A tryptophan on one of the β-strands of GldH, a gliding motility lipoprotein from Flavobacteriaceae, was the landmark of this binding site, with tyrosines and charged residues around it. A 77-residue minibinder was varied against it, each candidate being built from and compared with the best design so far, the parent sequence. All structures and effects on binding were computed, and none was measured in an experiment.

Target sequence: MTNICRSLSVAGCMLMLSCDHASGVYSEYRALEDAWPKGKAVEFAFEAPDTTQVYDMFINLRNDERYPFSNLYLIVNLDFPDGRVIADTLEYEMAAPDGTWLGRGFTDLKENRLWYKESVVFPVPGTYAVGIEQAMRKVGEEEGLEELEGITDVGLQIEKAE

Starting binder: GRRRVRDGNLTVAIDYSPERPFFVAVNGKAFNIYKGADDDMIRERVKRQAALSRPELSDGEVERLIALLIRQIRIIR

A model of the two together, with the target as the first chain:
Amino acid sequence: MTNICRSLSVAGCMLMLSCDHASGVYSEYRALEDAWPKGKAVEFAFEAPDTTQVYDMFINLRNDERYPFSNLYLIVNLDFPDGRVIADTLEYEMAAPDGTWLGRGFTDLKENRLWYKESVVFPVPGTYAVGIEQAMRKVGEEEGLEELEGITDVGLQIEKAE
Amino acid sequence: GRRRVRDGNLTVAIDYSPERPFFVAVNGKAFNIYKGADDDMIRERVKRQAALSRPELSDGEVERLIALLIRQIRIIR
Repeated sequence: MTNICRSLSVAGCMLMLSCDHASGVYSEYRALEDAWPKGKAVEFAFEAPDTTQVYDMFINLRNDERYPFSNLYLIVNLDFPDGRVIADTLEYEMAAPDGTWLGRGFTDLKENRLWYKESVVFPVPGTYAVGIEQAMRKVGEEEGLEELEGITDVGLQIEKAE
Repeated sequence: GRRRVRDGNLTVAIDYSPERPFFVAVNGKAFNIYKGADDDMIRERVKRQAALSRPELSDGEVERLIALLIRQIRIIR
């Protein structure tokens, strides 16, 4: 862990510092060691922000060249403090039709900012939780993919909506 | 920037910037679309997301969402 804002010795570091998180209410990442197993939820928890404010939620993912698909299916559960659960099955494009990654980065590691919820309100005070699972399948197979390679980090970001 | 439009019970939102694919929400269910997508690619993408997230929408409602989204993308482009 480094305090990159305190180490302003390289122009690239200044651009990468993201010292201006003005809209960010919550931002956390979880590293995945080698693979993303079937049934493993990457979990996040946050306290209810302002209950009258409108927010956007993003799933931030990092992938490398080992990722073998052009898309990504996720199952995302949002748990409310009152016990309500919203479950979504989502598909995101990871690569353009010609195979070029849609994520950003100059190295083999690509940053993907995936819009999860638009204009959401968190009306119940208390702790919310988000669980994110990969839902990839081989064509024609009933069971999900046991291990998904090439996703190195999964994050949740919440920002005030404009 | 962002655009949001409503047609009865159907809504479309787009969040766009130079650095990212289009972020799109159809009836609140968000996904992304490759910026170079043509109308046929957009149509197929919306159909897949609706089948995953909003299977209760009729084919007619899905076609209206597609038309709304294509119109908004043309405005941005």

At the start, binder strands covered the target's W115 and reached along to its E118. The binder's fourth strand lay against target Y92 and E93, and its first helix presented arginines to target E91 and E93.

The first candidate changed N to T at position 32, in the binder's fourth strand. The asparagine had rested against target Y92 and E93 and hydrogen-bonded to the E93 backbone. The modelled interaction got much weaker, and no reliable bound arrangement emerged. Threonine is shorter and branches close to the backbone, so it may have fitted this spot poorly. The change was dropped.

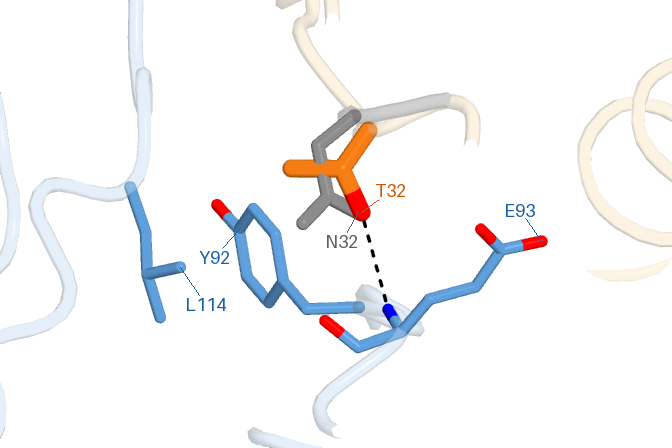
N to T at binder position 32 near target Y92, E93 and L114, with the old side chain gray, the new one orange and target residues blue. In every panel, a dashed line is a polar contact in that particular model; the text goes by what most predictions agree on, which may be fewer bonds.

Next came I to Y at position 14, in the second strand, where the isoleucine only grazed target W115. This candidate scored below the parent sequence. The tyrosine found no lasting contact with the target, and binder N32 lost its hydrogen bond to the E93 backbone. Although some contacts appeared elsewhere, the larger ring may have disturbed the binder's own packing.

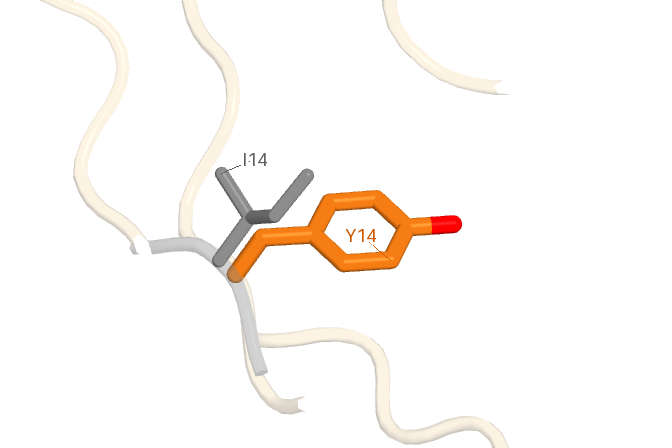
I to Y at binder position 14, with no target residue near enough to draw.

One candidate combined A to V at position 25 with I to V at position 33. The alanine, in the third strand, sat against target W115 and E118, while the isoleucine, in the fourth, just brushed E93. The pair was expected to hurt and was not kept. Both valines made the same contacts as their predecessors, so the contacts offered no explanation, and neither change could be singled out.

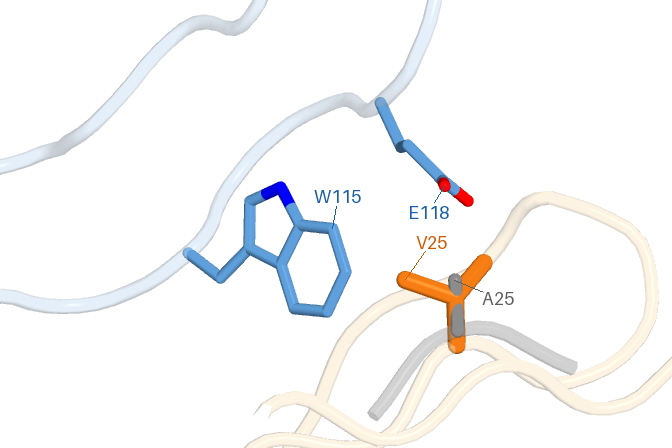
A to V at binder position 25, beside target W115 and E118.

E to R at position 19 was tried with R to A at position 45. The loop glutamate had leaned on target R104. The helix arginine had formed salt bridges with target E91 and E93 and a hydrogen bond to the E91 backbone. Together these changes were predicted to weaken binding greatly, leaving no dependable placement of the binder. Removing a well-connected arginine from an acidic patch was a plausible cause, but so was putting a positive charge beside R104.

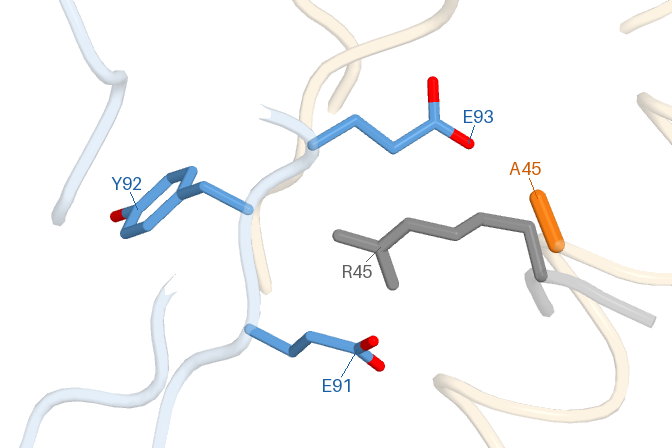
R to A at binder position 45, with target E91, Y92 and E93.

Another pairing took A to G at position 13 and R to Q at position 48. The alanine, in the second strand, touched target E118, and the helix arginine made a salt bridge with E91. The combination was predicted to be harmless, though no improvement, and the parent sequence stayed. Both new residues met the target only lightly, while binder Q49 gained a hydrogen bond to E91. The R48 salt bridge therefore seemed dispensable in this setting.

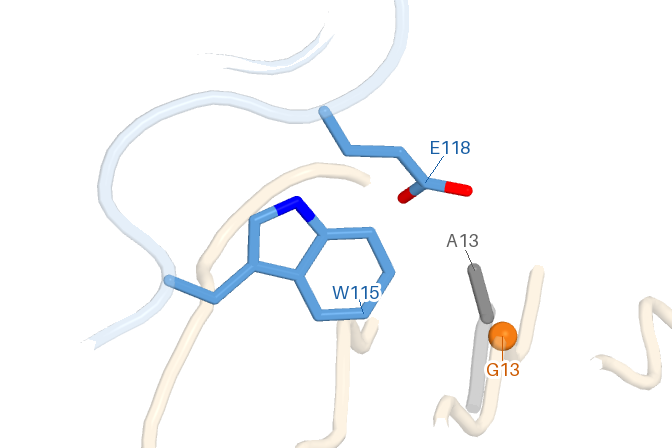
A to G at binder position 13, near target W115 and E118.

In the third strand, F to Q at position 23 replaced a ring that lay against target R113 and W115. The modelled interaction got much stronger, and this candidate became the parent sequence. The glutamine still rested on W115 but also hydrogen-bonded to the backbones of R113 and W115. Exposed backbone groups on a strand need polar partners, and an amide can both donate and accept hydrogen bonds, which phenylalanine's ring cannot do in the same way. That probably accounted for the gain.

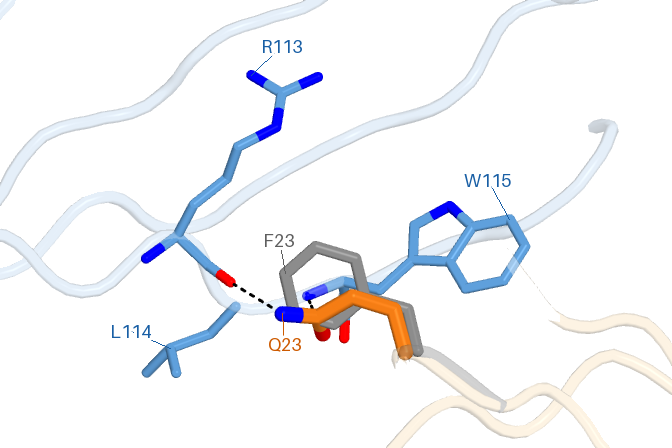
F to Q at binder position 23, alongside target R113, L114 and W115.

The following candidate carried F to R at position 31, a fourth-strand site in only glancing contact with target E91, Y92 and W115. It scored far below the parent sequence and yielded no trustworthy complex. Such light contacts could hardly explain the loss. The phenylalanine may instead have supported the binder's fold, a job that suits a charged side chain poorly.

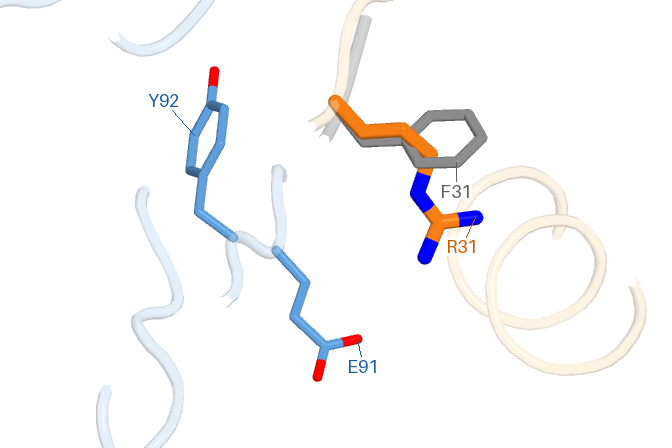
F to R at binder position 31, near target E91 and Y92.

P to I at position 18 altered a loop residue that had no persistent contact with the target. The change was expected neither to help nor to hurt, and it was not adopted. The isoleucine also stayed clear of the target, suggesting that the loop did not depend on proline's rigidity here.

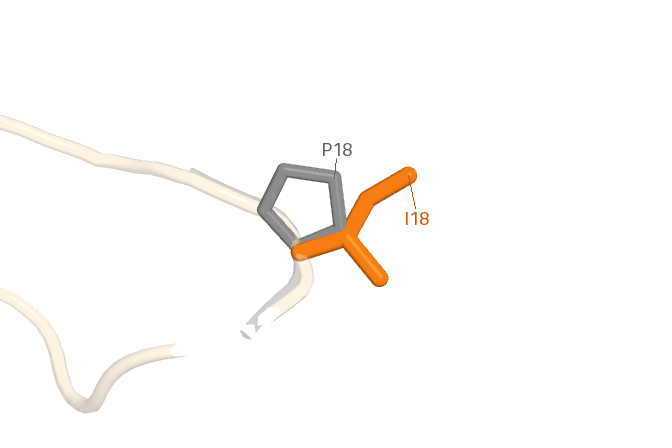
P to I at binder position 18, with no target residue within drawing range.

Its neighbor was changed next, E to Q at position 19. In the current parent sequence, the glutamate lay against target R104 and formed a salt bridge with it. The candidate scored about level, so the glutamate stayed. Glutamine kept the touch on R104 without the charge pairing, which implied that this bridge contributed little, as is common where water competes for both partners.

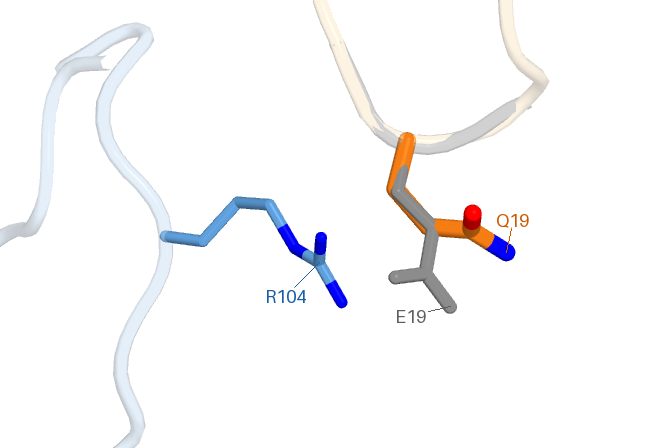
E to Q at binder position 19, next to target R104.

In the fourth strand, K to G at position 29 was combined with N to S at position 32. The lysine paired with target D88 but also lay near the positive K117, and the asparagine had its usual contacts with Y92 and E93. The pair was predicted to be harmful and was discarded. Glycine made no stable contact, and serine kept the hydrogen bond to the E93 backbone but no longer nestled against either residue. Either loss, or glycine's flexibility within a strand, could have been responsible.

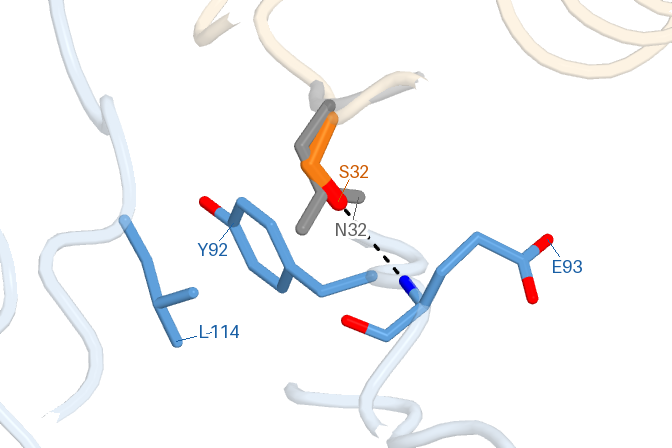
N to S at binder position 32, with target Y92, E93 and L114.

Back in the loop, R to Q at position 20 replaced an arginine that pressed against target R104 and R113, both of like charge. Predicted binding was essentially unchanged, and the arginine remained. Glutamine removed the repulsion and still touched R104, but gave up contact with R113. The two effects may have cancelled, or both may have been small.

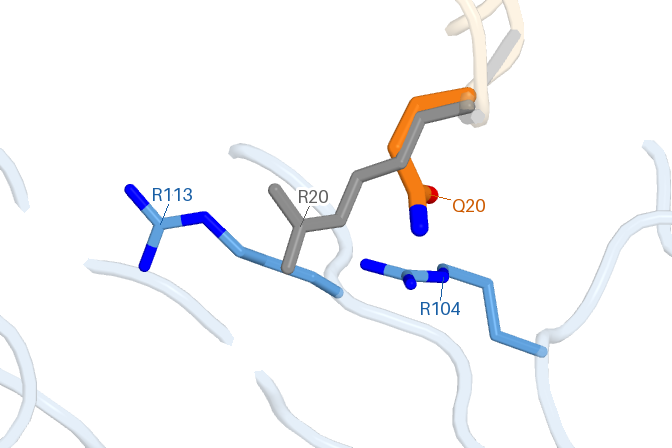
R to Q at binder position 20, near target R104 and R113.

N to D at position 32 exchanged the amide that contacted target Y92 and the E93 backbone for a carboxylate of nearly the same shape. This was predicted to weaken binding sharply. Aspartate still touched Y92 but lost the hydrogen bond, and binder Q23 lost its bond to the W115 backbone. Unlike asparagine, the charged aspartate side chain cannot donate a hydrogen bond, and it brought negative charge toward the acidic E93, so matching the shape was apparently not enough.

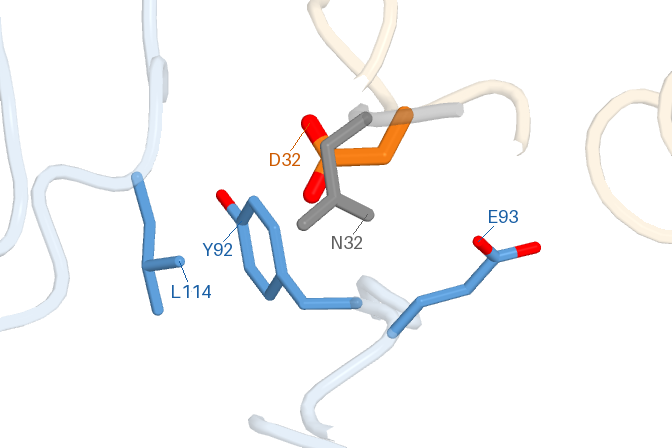
N to D at binder position 32, beside target Y92, E93 and L114.

A to M at position 13 came next, at a site where the alanine now touched both target W115 and E118. The candidate scored below the parent sequence. Methionine contacted those same residues and reached no new ones. Since glycine had been tolerated here in a paired change, the likeliest reading was that there was little room for a long side chain.

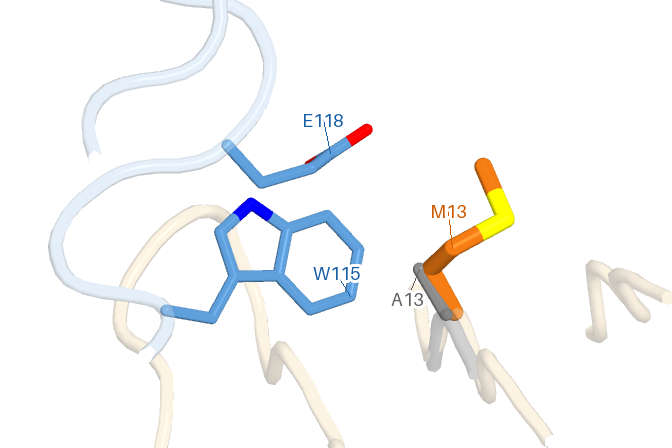
A to M at binder position 13, against target W115 and E118.

The next candidate joined A to L at position 13 with A to K at position 25, replacing neighboring alanines that both faced target W115 and E118. The changes were expected to hurt badly, and the binder no longer settled into a credible position. Their effects could not be separated, but crowding fitted the pattern, since every candidate that enlarged either alanine had scored below its parent sequence.

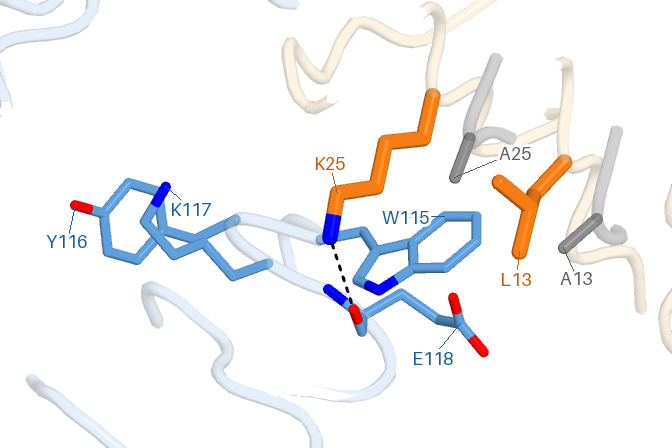
A to L at binder position 13 and A to K at position 25, with target W115, Y116, K117 and E118.

T to R at position 11 changed a second-strand residue that had no regular contact with the target. It was predicted to be helpful and was carried forward alongside Q23. The arginine formed a salt bridge with target E118, and backbone-to-backbone hydrogen bonds appeared from binder G28 to E118 and from binder A30 to Y116. The long side chain probably reached a charge that threonine could not, and may have helped the strands of the two proteins line up.

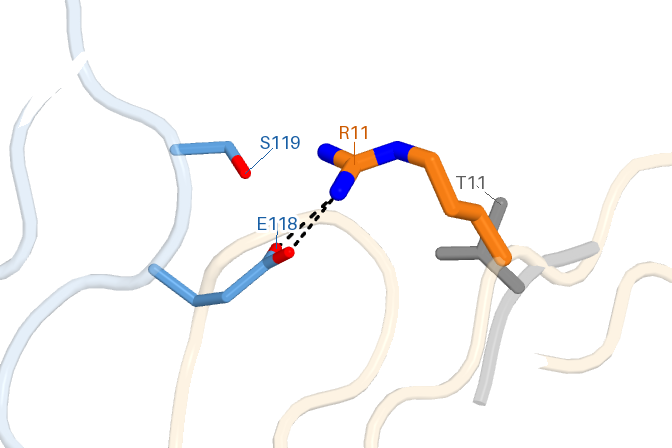
T to R at binder position 11, near target E118 and S119.

In the first strand, R to I at position 2 removed an arginine that formed salt bridges with target D56 and E162 and lay against W115. The modelled interaction got neither stronger nor weaker, and the parent sequence was retained. Isoleucine had no consistent target contact, and the backbone bond between binder A30 and target Y116 also disappeared. The contacts did not explain this tolerance, a reminder that a well-connected residue need not be an essential one.

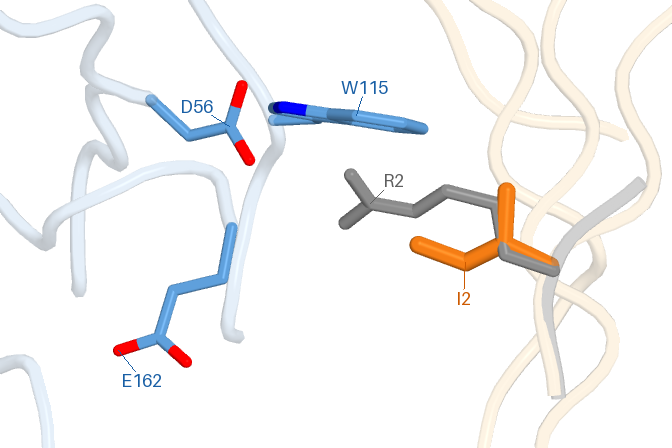
R to I at binder position 2, with target D56, W115 and E162.

I to A at position 33 shortened a fourth-strand side chain that only skimmed target E93. This candidate scored well below the parent sequence, a large drop. Alanine skimmed E93 too, but the adjacent binder N32 lost both its packing and its hydrogen bond there. Isoleucine may have braced the strand from within the binder, which would also fit the poorer result of the earlier pair containing valine here.

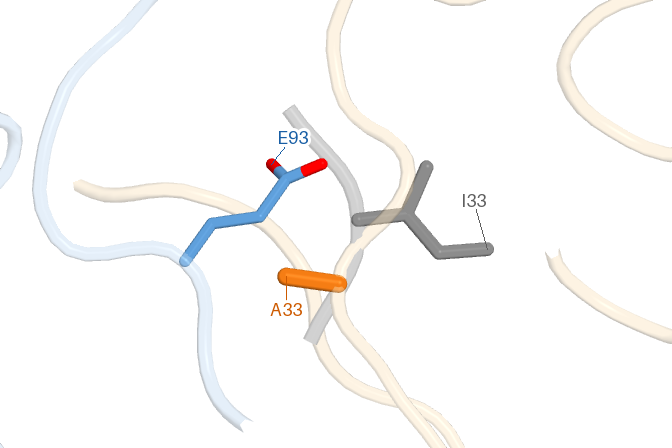
I to A at binder position 33, near target E93.

N to T at position 32 was then tried in the parent sequence containing Q23 and R11, where the asparagine still lay on target Y92 and E93 and bonded to the E93 backbone. Again the change was predicted to be very harmful. This time a complex formed and threonine kept the hydrogen bond, but the packing on Y92 and E93 was gone. Taken with serine and aspartate, this suggested that the site needed the hydrogen bond and the close fit together.

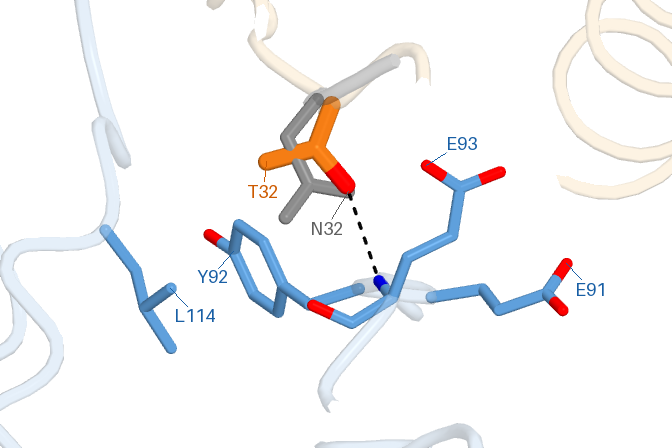
N to T at binder position 32, among target E91, Y92, E93 and L114.

S to R at position 17 was paired with P to M at position 21. The loop serine had no settled target contact, and the proline, at the start of the third strand, touched target L102. The pair was predicted to strengthen binding, and both changes were kept. Arginine formed a salt bridge with target E162, methionine lay against L102, and binder R20 also came to rest on L102. The added charge pair and the flexible nonpolar side chain could each have helped, but neither was tested alone.

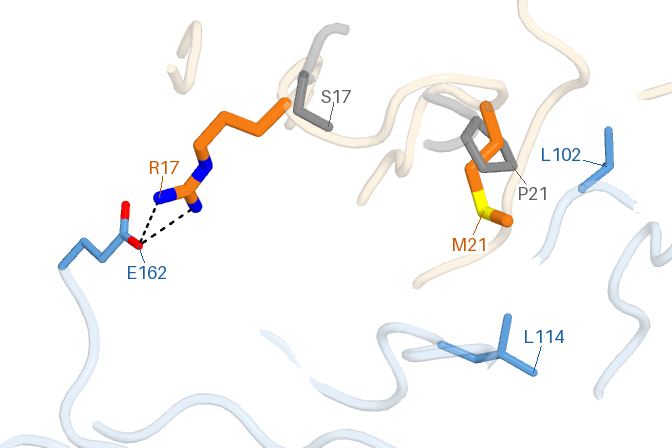
S to R at binder position 17 and P to M at position 21, with target L102, L114 and E162.

That candidate was the best overall. It carried R11, R17, M21 and Q23, scored far above the starting binder, and had a confidently predicted interface.

Final binder: GRRRVRDGNLRVAIDYRPERMFQVAVNGKAFNIYKGADDDMIRERVKRQAALSRPELSDGEVERLIALLIRQIRIIR

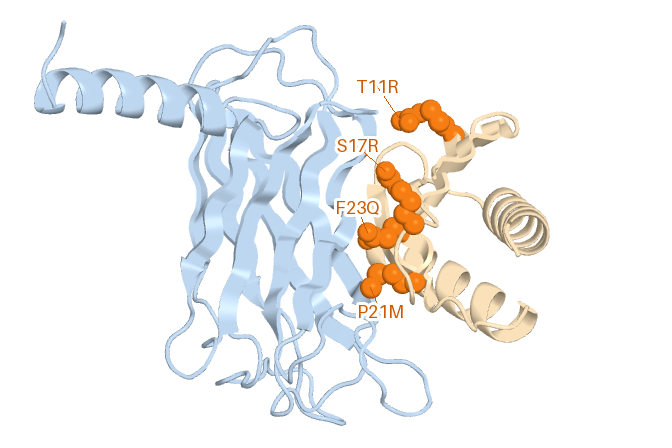
The whole final complex, with the target pale blue, the binder pale orange and side chains that differ from the start shown as orange spheres.

For this target, the predictions favored neutral amides where the binder met exposed backbone: glutamine at binder position 23 for target R113 and W115, and asparagine at 32 for Y92 and E93. They favored small residues at binder positions 13 and 25, over target W115 and E118, and an arginine at 11 to reach E118. Arginine at 17 near target E162 and methionine at 21 against L102 were favored as a pair. Binder R45, facing the acidic E91 and E93, looked worth keeping, although it was never changed alone.

The predictions went against threonine or aspartate at binder position 32, added bulk over target W115, and the replacements tried for binder I14, F31 and I33, which hardly met the target but may have held the binder in shape. Binder positions 2, 18, 19 and 20 each tolerated the single change tried there, and appeared to be the places with the most freedom.